# Mutating a minibinder against a gamma-glutamylcyclotransferase family protein

The target is a gamma-glutamylcyclotransferase family protein from Phaeodactylibacter, possibly a single domain of it.

Target sequence: MKLSEMRPLFVYGTLLFPEILRLLLGRLPGSSEAVLHGYHRFSIHDGADIRPYPAVFPRAASEVRGLLLYGLSPKEHTVLDAYEGEDYVKTAVSVLQDDQRVEASVYIWRADKRGQLRGVWDPEQFMRQHLGAYLKHMK

Starting minibinder: MKKRKKYSAKDLKAFLKKKGLIPNVDPDEDADVFPDKKGDLILLPKKGYYTVDLKEFKKWLKK

Predicted starting complex, target first:
């Protein structure tokens, strides 16, 4: 059994939403609220288009509120790696959960594409304006 | 009613083989199918995974 050796995954974008997790994993993993300091959650500008999903990248004096996902199997990590794709680098980080530091993994935007990151991505706006169409596109 | 997996692994494997993109994909190996963040399809066999351009795959299916 190697599951206890897998870091929990800190999620901050589309993986915050149960509908997306259930589509990808077939279940809803256990989760808890957490905060990632030293990062900012950006919108992604792809030419004239703004992607519906976000990215995080280091930024001093900034923080990102999200979720820690626990108990993911190695296969489930591979599913999420594939879903996120090659624009993100899975990186070890320290997050705060109830004032305790927890080692986690996070998908961080590629440094060579940093110039695409602007503004602030808002999960509530995604839910209102994009989630429905995003789920249909994923079917 | 939810219809989340409307594309089969068998069809994805056939597409990949006919395009010469991944010629050594085992047609009988179990594989999962799901979308990536961009809306393309992932074919996930026991090891590794393959991203399938959805637009090209749909065109191929209509032949």
């Amino acid at each position: 059994m190697k599951l206890s050796e897998m870091r929990p995954l800190f999620v901050y974008g589309t993986l915050l939403f149960p509908e997306i997790l259930r589509l990808l994993l077939g279940r809803l993993p256990g989760s808890s609220e957490a905060v990632l300091h030293g990062y900012h959650r950006f919108s992604i500008h792809d030419g004239a288009d703004i992607r519906p999903y976000p990215a995080v990248f280091p930024r001093a004096a900034s923080e990102v509120r999200g979720l820690l996902l626990y108990g993911l199997s190695p296969k489930e990590h591979t599913v999420l790696d594939a879903y996120e794709g090659e624009d993100y680098v899975k990186t070890a980080v320290s997050v705060l959960q109830d004032d305790q530091r927890v080692e986690a993994s996070v998908y961080i935007w590629r440094a060579d594409k940093r110039g695409q990151l602007r503004g602030v991505w808002d999960p509530e706006q995604f839910m209102r304006q994009h989630l429905g169409a995003y789920l249909k596109h994923m079917k | 009613m939810k219809k989340r997996k409307k594309y089969s692994a068998k069809d994805l494997k056939a597409f990949l083989k006919k395009k010469g993109l991944i010629p050594n994909v085992d047609p009988d190996e179990d594989a999962d199918v799901f979308p990536d963040k961009k809306g393309d399809l992932i074919l996930l066999p026991k090891k590794g995974y393959y991203t399938v351009d959805l637009k090209e795959f749909k065109k191929w299916l209509k032949k």

Every structure and outcome here comes from computational prediction, and none has been measured in an experiment.

## The first strand and the lysine loop

The starting design serves as the reference until a mutant outranks it. The first mutation is D36->N, on the binder's first strand, where the aspartate rests against target Y83. Predicted binding is improved, and this mutant becomes the reference. N36 keeps the same contact, while binder F34 now reaches target L24 and binder K38 moves near target K113. The target is acidic around Y83, so shedding a negative charge without changing shape may help.

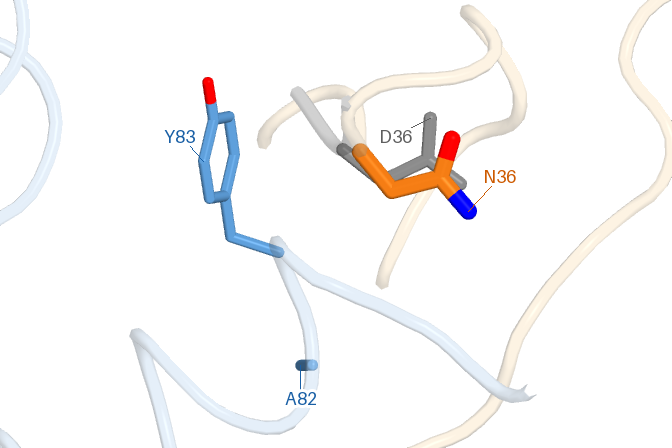
D36->N beside target A82 and Y83, with the old side chain in gray, the new one in orange and target residues in blue. The close-ups each come from a single predicted structure, whose polar contacts are dashed; a bond that most other predictions lack is treated as absent in the text.

K37->R alters a binder loop lysine that lies against target Y53, Y83, E84 and Y88. It forms a salt bridge with E84, a hydrogen bond with Y88 and a backbone-to-backbone hydrogen bond with Y83. The mutant ranks far lower, and the model cannot place it reliably on the target. Arginine preserves the charge, so its broader tip probably fits poorly among the tyrosines.

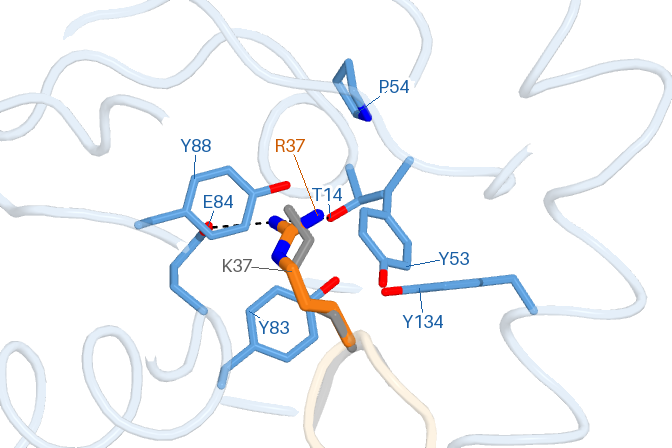
K37->R with target Y53, Y83, E84 and Y88.

Next comes K38->R/Y49->D. Binder K38 makes a salt bridge with target D87, close to the positive R51 and K113, and the binder's loop residue Y49 covers target A82. Computed binding goes down sharply. No trustworthy pose emerges, so there are no new contacts to read, and this mutant alone cannot separate the two mutations.

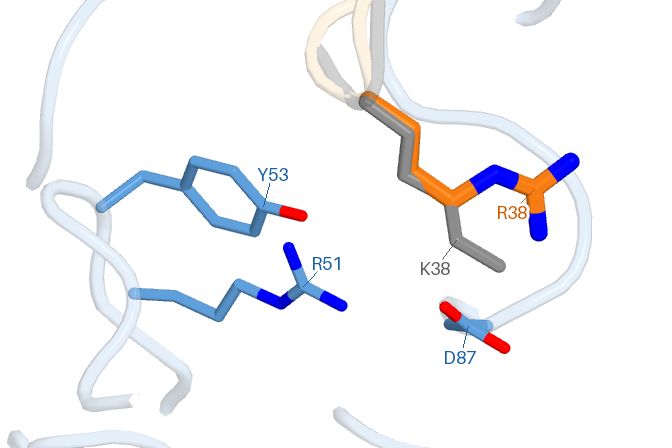
K38->R with target R51, Y53 and D87.

F34->L replaces a ring on the binder's first strand that sits on target L24, V79 and A82. The modelled interaction gets weaker. Leucine only grazes target L23, L24 and V79. Binder L44 and P45 gain contacts with target V79 and K75, but the salt bridge from binder D32 to K75 disappears. Leucine is hydrophobic too, but seems too small to cover this patch.

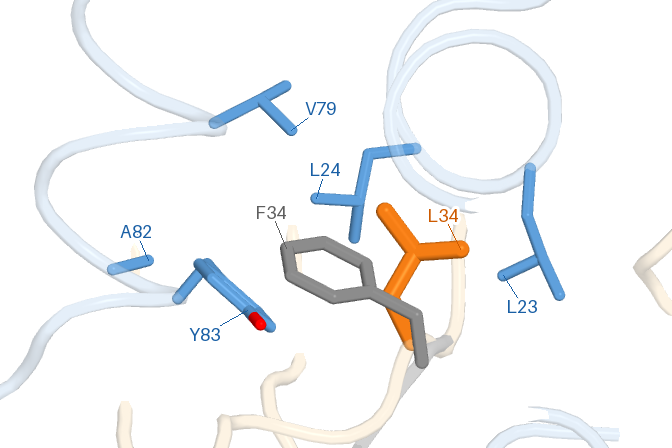
F34->L with target L23, L24, V79, A82 and Y83.

K37->N/I42->V changes the binder lysine held among the target's tyrosines, together with a second-strand isoleucine that touches target A82. Predicted binding is greatly reduced. V42 still meets A82, and N37 keeps the backbone bond to target Y83 and hydrogen bonds to E84. However, the salt bridge and the contacts with target Y88 are gone. A short, neutral amide is probably a poor substitute for lysine, though the smaller valine may contribute.

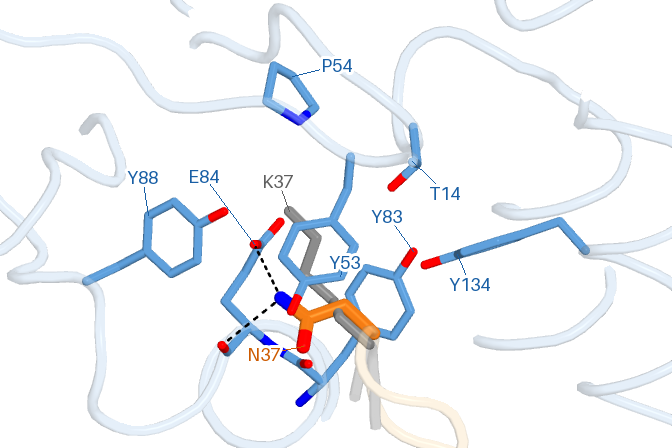
K37->N with target Y53, Y83, E84 and Y88.

In F34->Q/K38->A, the binder gives up both the ring over target L24, V79 and A82 and the lysine paired with target D87. This mutant ranks far below the reference. Q34 merely brushes target L24, V79 and Y83, A38 hardly reaches Y53, and binder D32 again loses its salt bridge. Lost hydrophobic cover and lost charge pairing could each account for the drop.

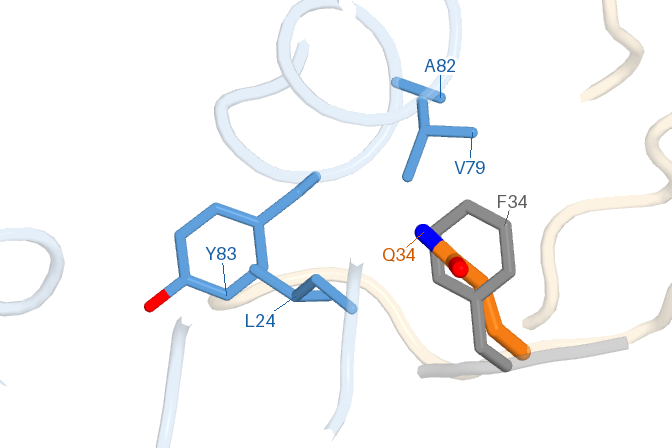
F34->Q with target L24, V79, A82 and Y83.

K38->E reverses the charge of the binder residue that lies between target D87 and the basic R51 and K113. It is predicted to weaken binding severely. E38 does form a salt bridge with R51, but it also sits near the negative D87. The two pairings are evidently unequal, and D87 appears to be the partner that matters more.

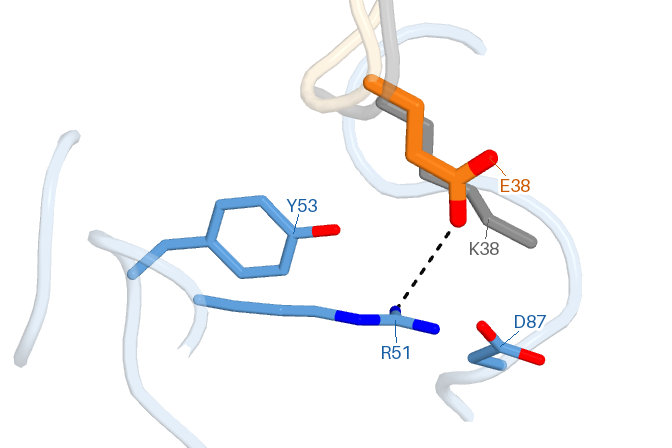
K38->E with target R51, Y53 and D87.

## Around the target helix and the neighboring loops

R4->K/Y49->V combines a mutation near the binder's N-terminus, where R4 has no lasting contact with the target, with one at the tyrosine over target A82. Computed binding goes down. K4 also stays clear of the target, and V49 makes only glancing contact with T78 and A82. The likelier cause is the lost ring, since valine has less reach toward the target helix.

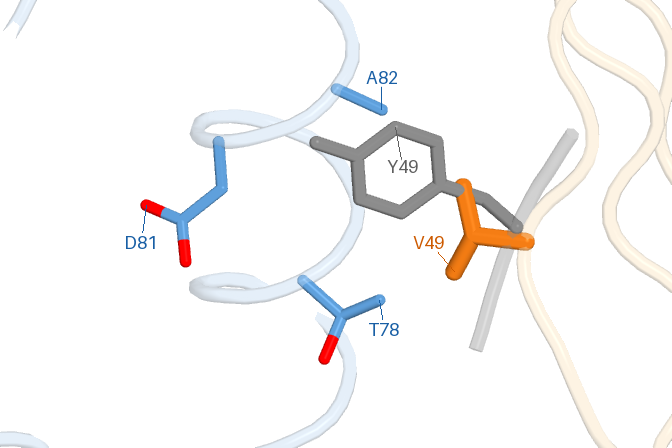
Y49->V with target T78, D81 and A82.

K37->F/Y49->H puts an aromatic ring in place of the binder lysine paired with target E84, and a smaller ring in place of the tyrosine on target A82. The mutant ranks much lower, and its placement on the target is uncertain. Phenylalanine can supply neither the salt bridge nor the side-chain hydrogen bond of K37, which is a plausible cause, but histidine may share the blame.

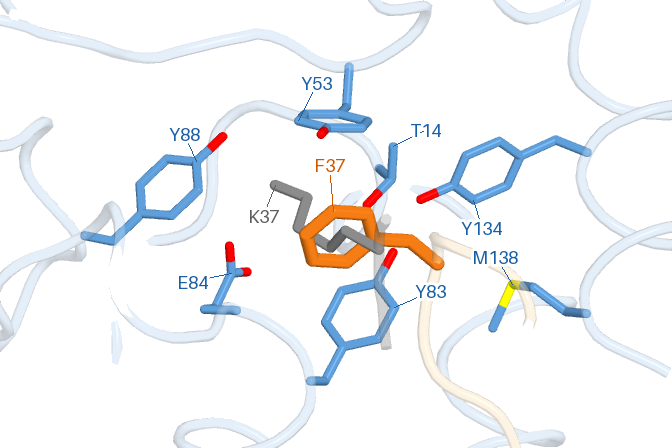
K37->F with target Y53, Y83, E84 and Y88.

K38->R now appears alone, at the binder position that pairs with target D87. Predicted binding is essentially unchanged, and the reference keeps its lysine. R38 makes the same salt bridge and has the same neighbors, target R51 and K113. Either positive residue seems to serve here, which points to Y49->D as the main problem in the earlier K38->R/Y49->D mutant.

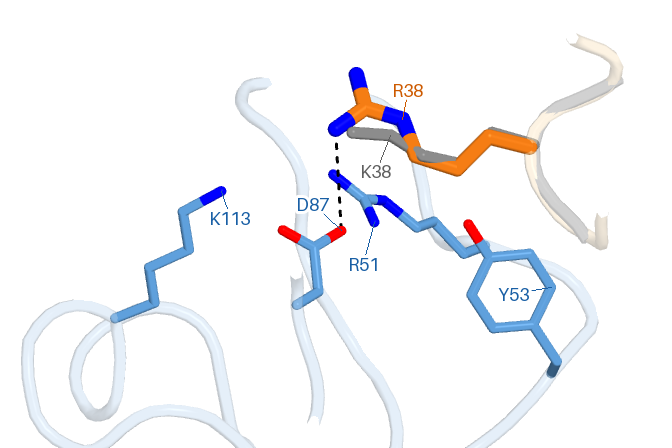
K38->R with target R51, Y53, D87 and K113.

G39->A adds a methyl group at the start of the binder's second strand, where glycine only skims target H137. The modelled interaction gets much weaker. Alanine actually makes fuller contact with H137, so the contacts do not explain the result. Glycine may permit a backbone shape, just after the lysine loop, that other residues adopt less easily.

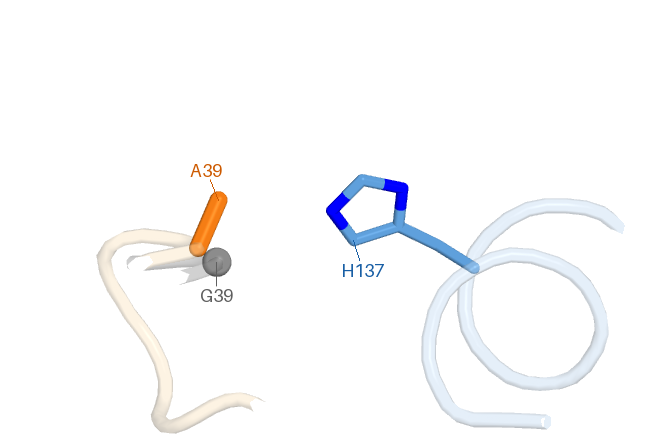
G39->A with target H137.

With I42->T, a smaller, polar residue replaces the binder isoleucine lying on target A82. Computed binding falls steeply. T42 scarcely reaches A82, and although binder L44 gains contact with target V79, binder K37 loses its hydrogen bond to target Y88. The isoleucine probably both covers the alanine and helps hold the nearby loop in position.

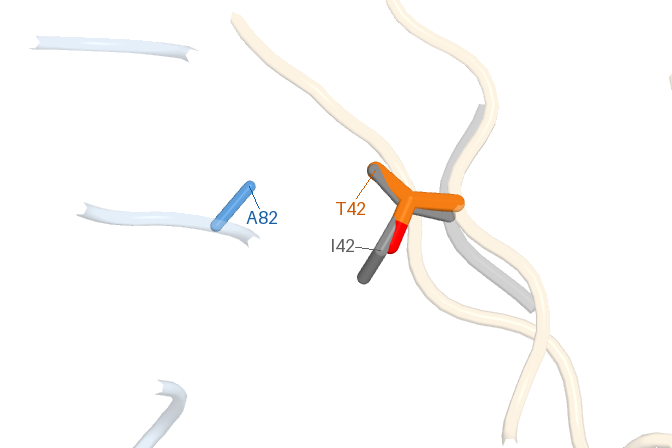
I42->T with target A82.

N36->S/G39->D changes the binder residues on either side of the two lysines, one resting on target Y83 and the other just within reach of target H137. The mutant ranks lower. S36 still touches Y83, and D39 lies against H137 and hydrogen bonds to it. Meanwhile, binder K37 loses its close fit against target E84 and its hydrogen bond to Y88. Either mutation may have shifted the loop, at a cost the new bond does not repay.

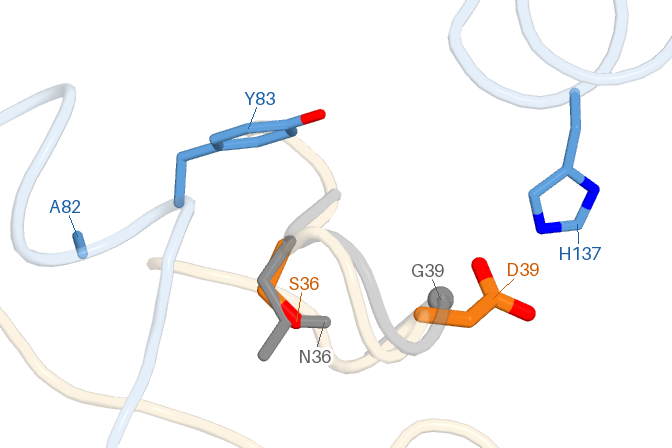
N36->S/G39->D with target A82, Y83 and H137.

F34->R/T51->I replaces the binder ring on target L24, V79 and A82, along with a third-strand threonine that has no consistent target contact. Predicted binding is reduced. I51 gains contact with target G85 and E86, but R34 only lightly touches L23, L24 and V79. A charged, flexible side chain probably covers this hydrophobic patch poorly, and the effect of I51 alone remains unknown.

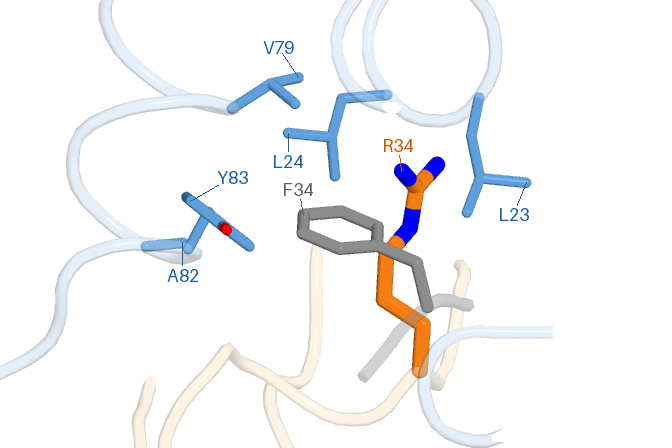
F34->R with target L23, L24, V79, A82 and Y83.

F34->Y adds just a hydroxyl to the same binder ring over target L24, V79 and A82. The mutant ranks far lower. Y34 lies against target L24, V79 and Y83 and hydrogen bonds to the backbone of V79, but it no longer sits on A82. These contacts hardly explain so large a drop. Accommodating a polar group may pull the ring out of its preferred position.

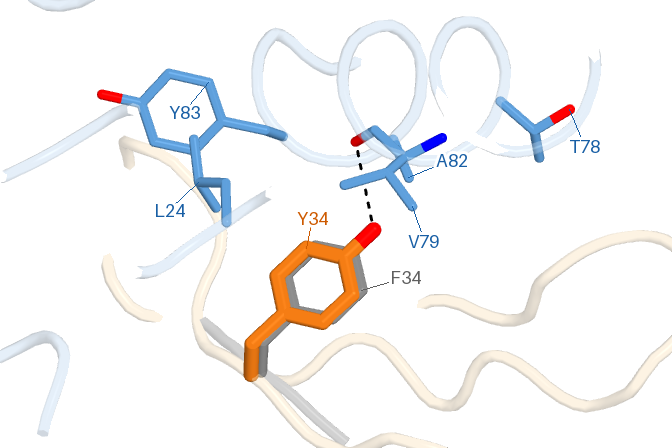
F34->Y with target L24, V79, A82 and Y83.

## The binder's N-terminus and central strands

R4->F/K18->E changes one residue in the binder's N-terminal loop and one in its first helix, neither of which holds a steady contact with the target. Computed binding goes up, and the mutant becomes the reference, with N36 retained. F4 settles against target M138 and K139, while binder M1 and K2 reach target V79 and L23. E18 stays away from the interface. The ring plausibly anchors the N-terminus on the nonpolar parts of those two side chains, though an indirect effect of E18 cannot be excluded.

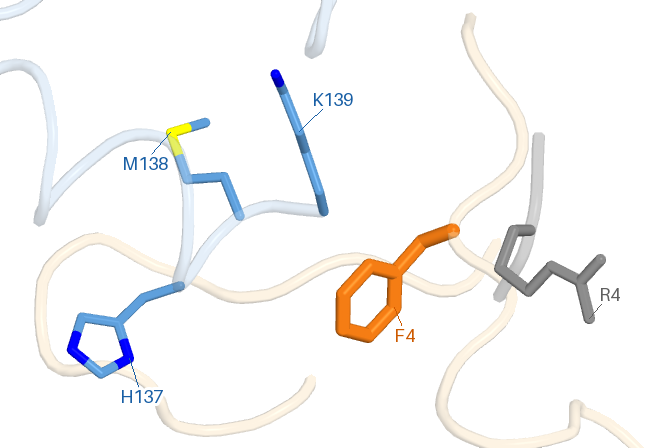
R4->F with target H137, M138 and K139, the old binder laid onto the new pose.

N36->Y places a large ring where the binder's asparagine meets target Y83. Predicted binding is strongly reduced, and the model finds no dependable arrangement for the complex. Aspartate, asparagine and serine all keep the Y83 contact, which suggests that this position has room only for a compact side chain.

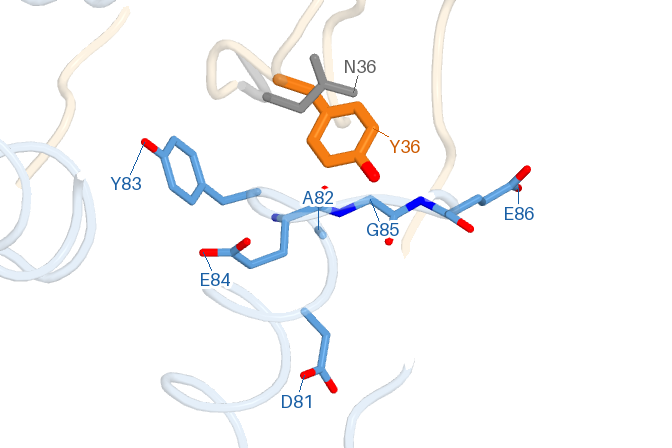
N36->Y laid onto the earlier design's pose, with target D81, A82, Y83 and E84.

L44->Q changes a leucine on the binder's second strand that leans on target T78 and V79. The modelled interaction becomes far weaker. Q44 has only faint contact with target K75, T78 and V79, and binder K2 slips off target L23. As with threonine at position 42, a polar side chain seems ill suited to this face of the target helix.

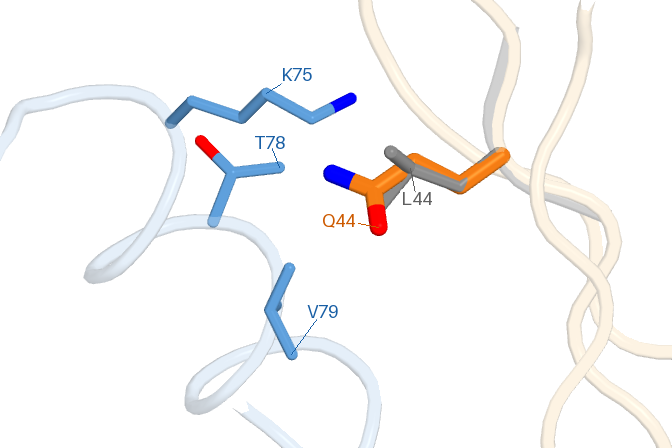
L44->Q with target K75, T78 and V79.

F4->Y/K6->N alters the binder ring on target M138 and K139, plus a nearby lysine that only grazes K139. The pair is predicted to strengthen binding, and both mutations are kept. Y4 preserves the ring's contacts and adds a hydrogen bond to the backbone of target H137. N6 has no steady contact, binder K5 now lies against K139, and binder M1 and K2 lose their packing on target L23, L24 and V79. The new hydrogen bond may be responsible, but removing a positive charge near K139 could also help.

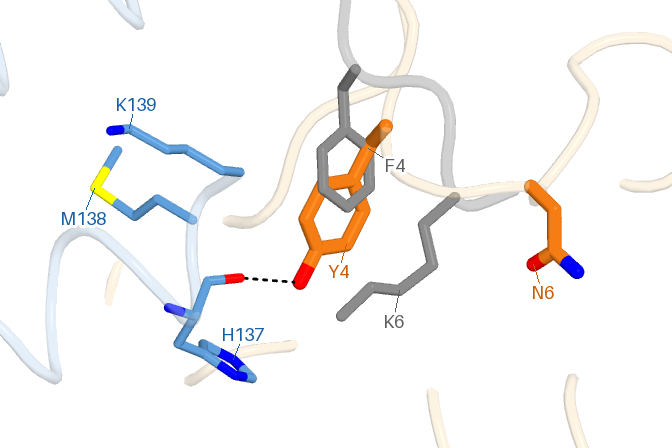
F4->Y/K6->N with target H137, M138 and K139.

## What the predictions favor on this target

That last mutant is the best design overall. It carries R4->Y/K6->N/K18->E/D36->N relative to the start, ranks far higher, and has a confidently predicted interface.

Final minibinder: MKKYKNYSAKDLKAFLKEKGLIPNVDPDEDADVFPNKKGDLILLPKKGYYTVDLKEFKKWLKK

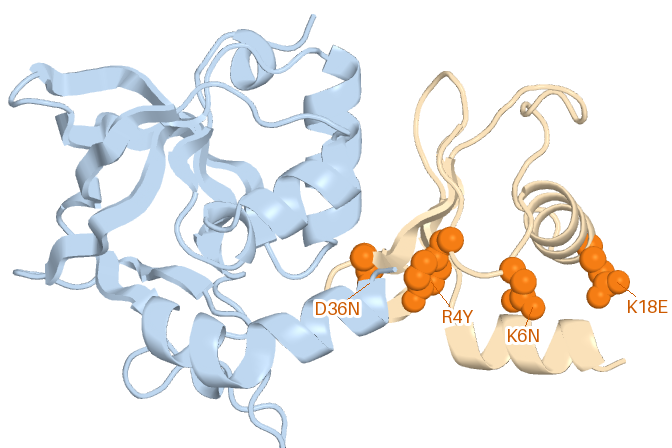
The whole final complex, with the target in pale blue, the binder in pale orange and side chains that differ from the start as orange spheres.

The predictions favor nonpolar cover for the target helix bearing T78, V79 and A82. The binder supplies it with F34, I42, L44 and the ring of Y49, while D32 pairs with target K75. Smaller or more polar replacements at those four covering positions are best avoided, including tyrosine at 34.

In the binder's loop, the model prefers lysine at 37, fitted among target Y53, Y83 and Y88 and paired with E84. Position 38 accepts lysine or arginine opposite target D87, but glutamate is disfavored. On either side, compact, neutral asparagine does best at 36 and glycine at 39.

At the edge of the interface, the favored designs place an aromatic ring at binder position 4 against target M138 and K139, with tyrosine also bonding to the H137 backbone. An added hydrogen bond or salt bridge is not enough in itself: mutants that gain one at 34, 38 or 39 while disturbing established contacts all have weaker predicted binding.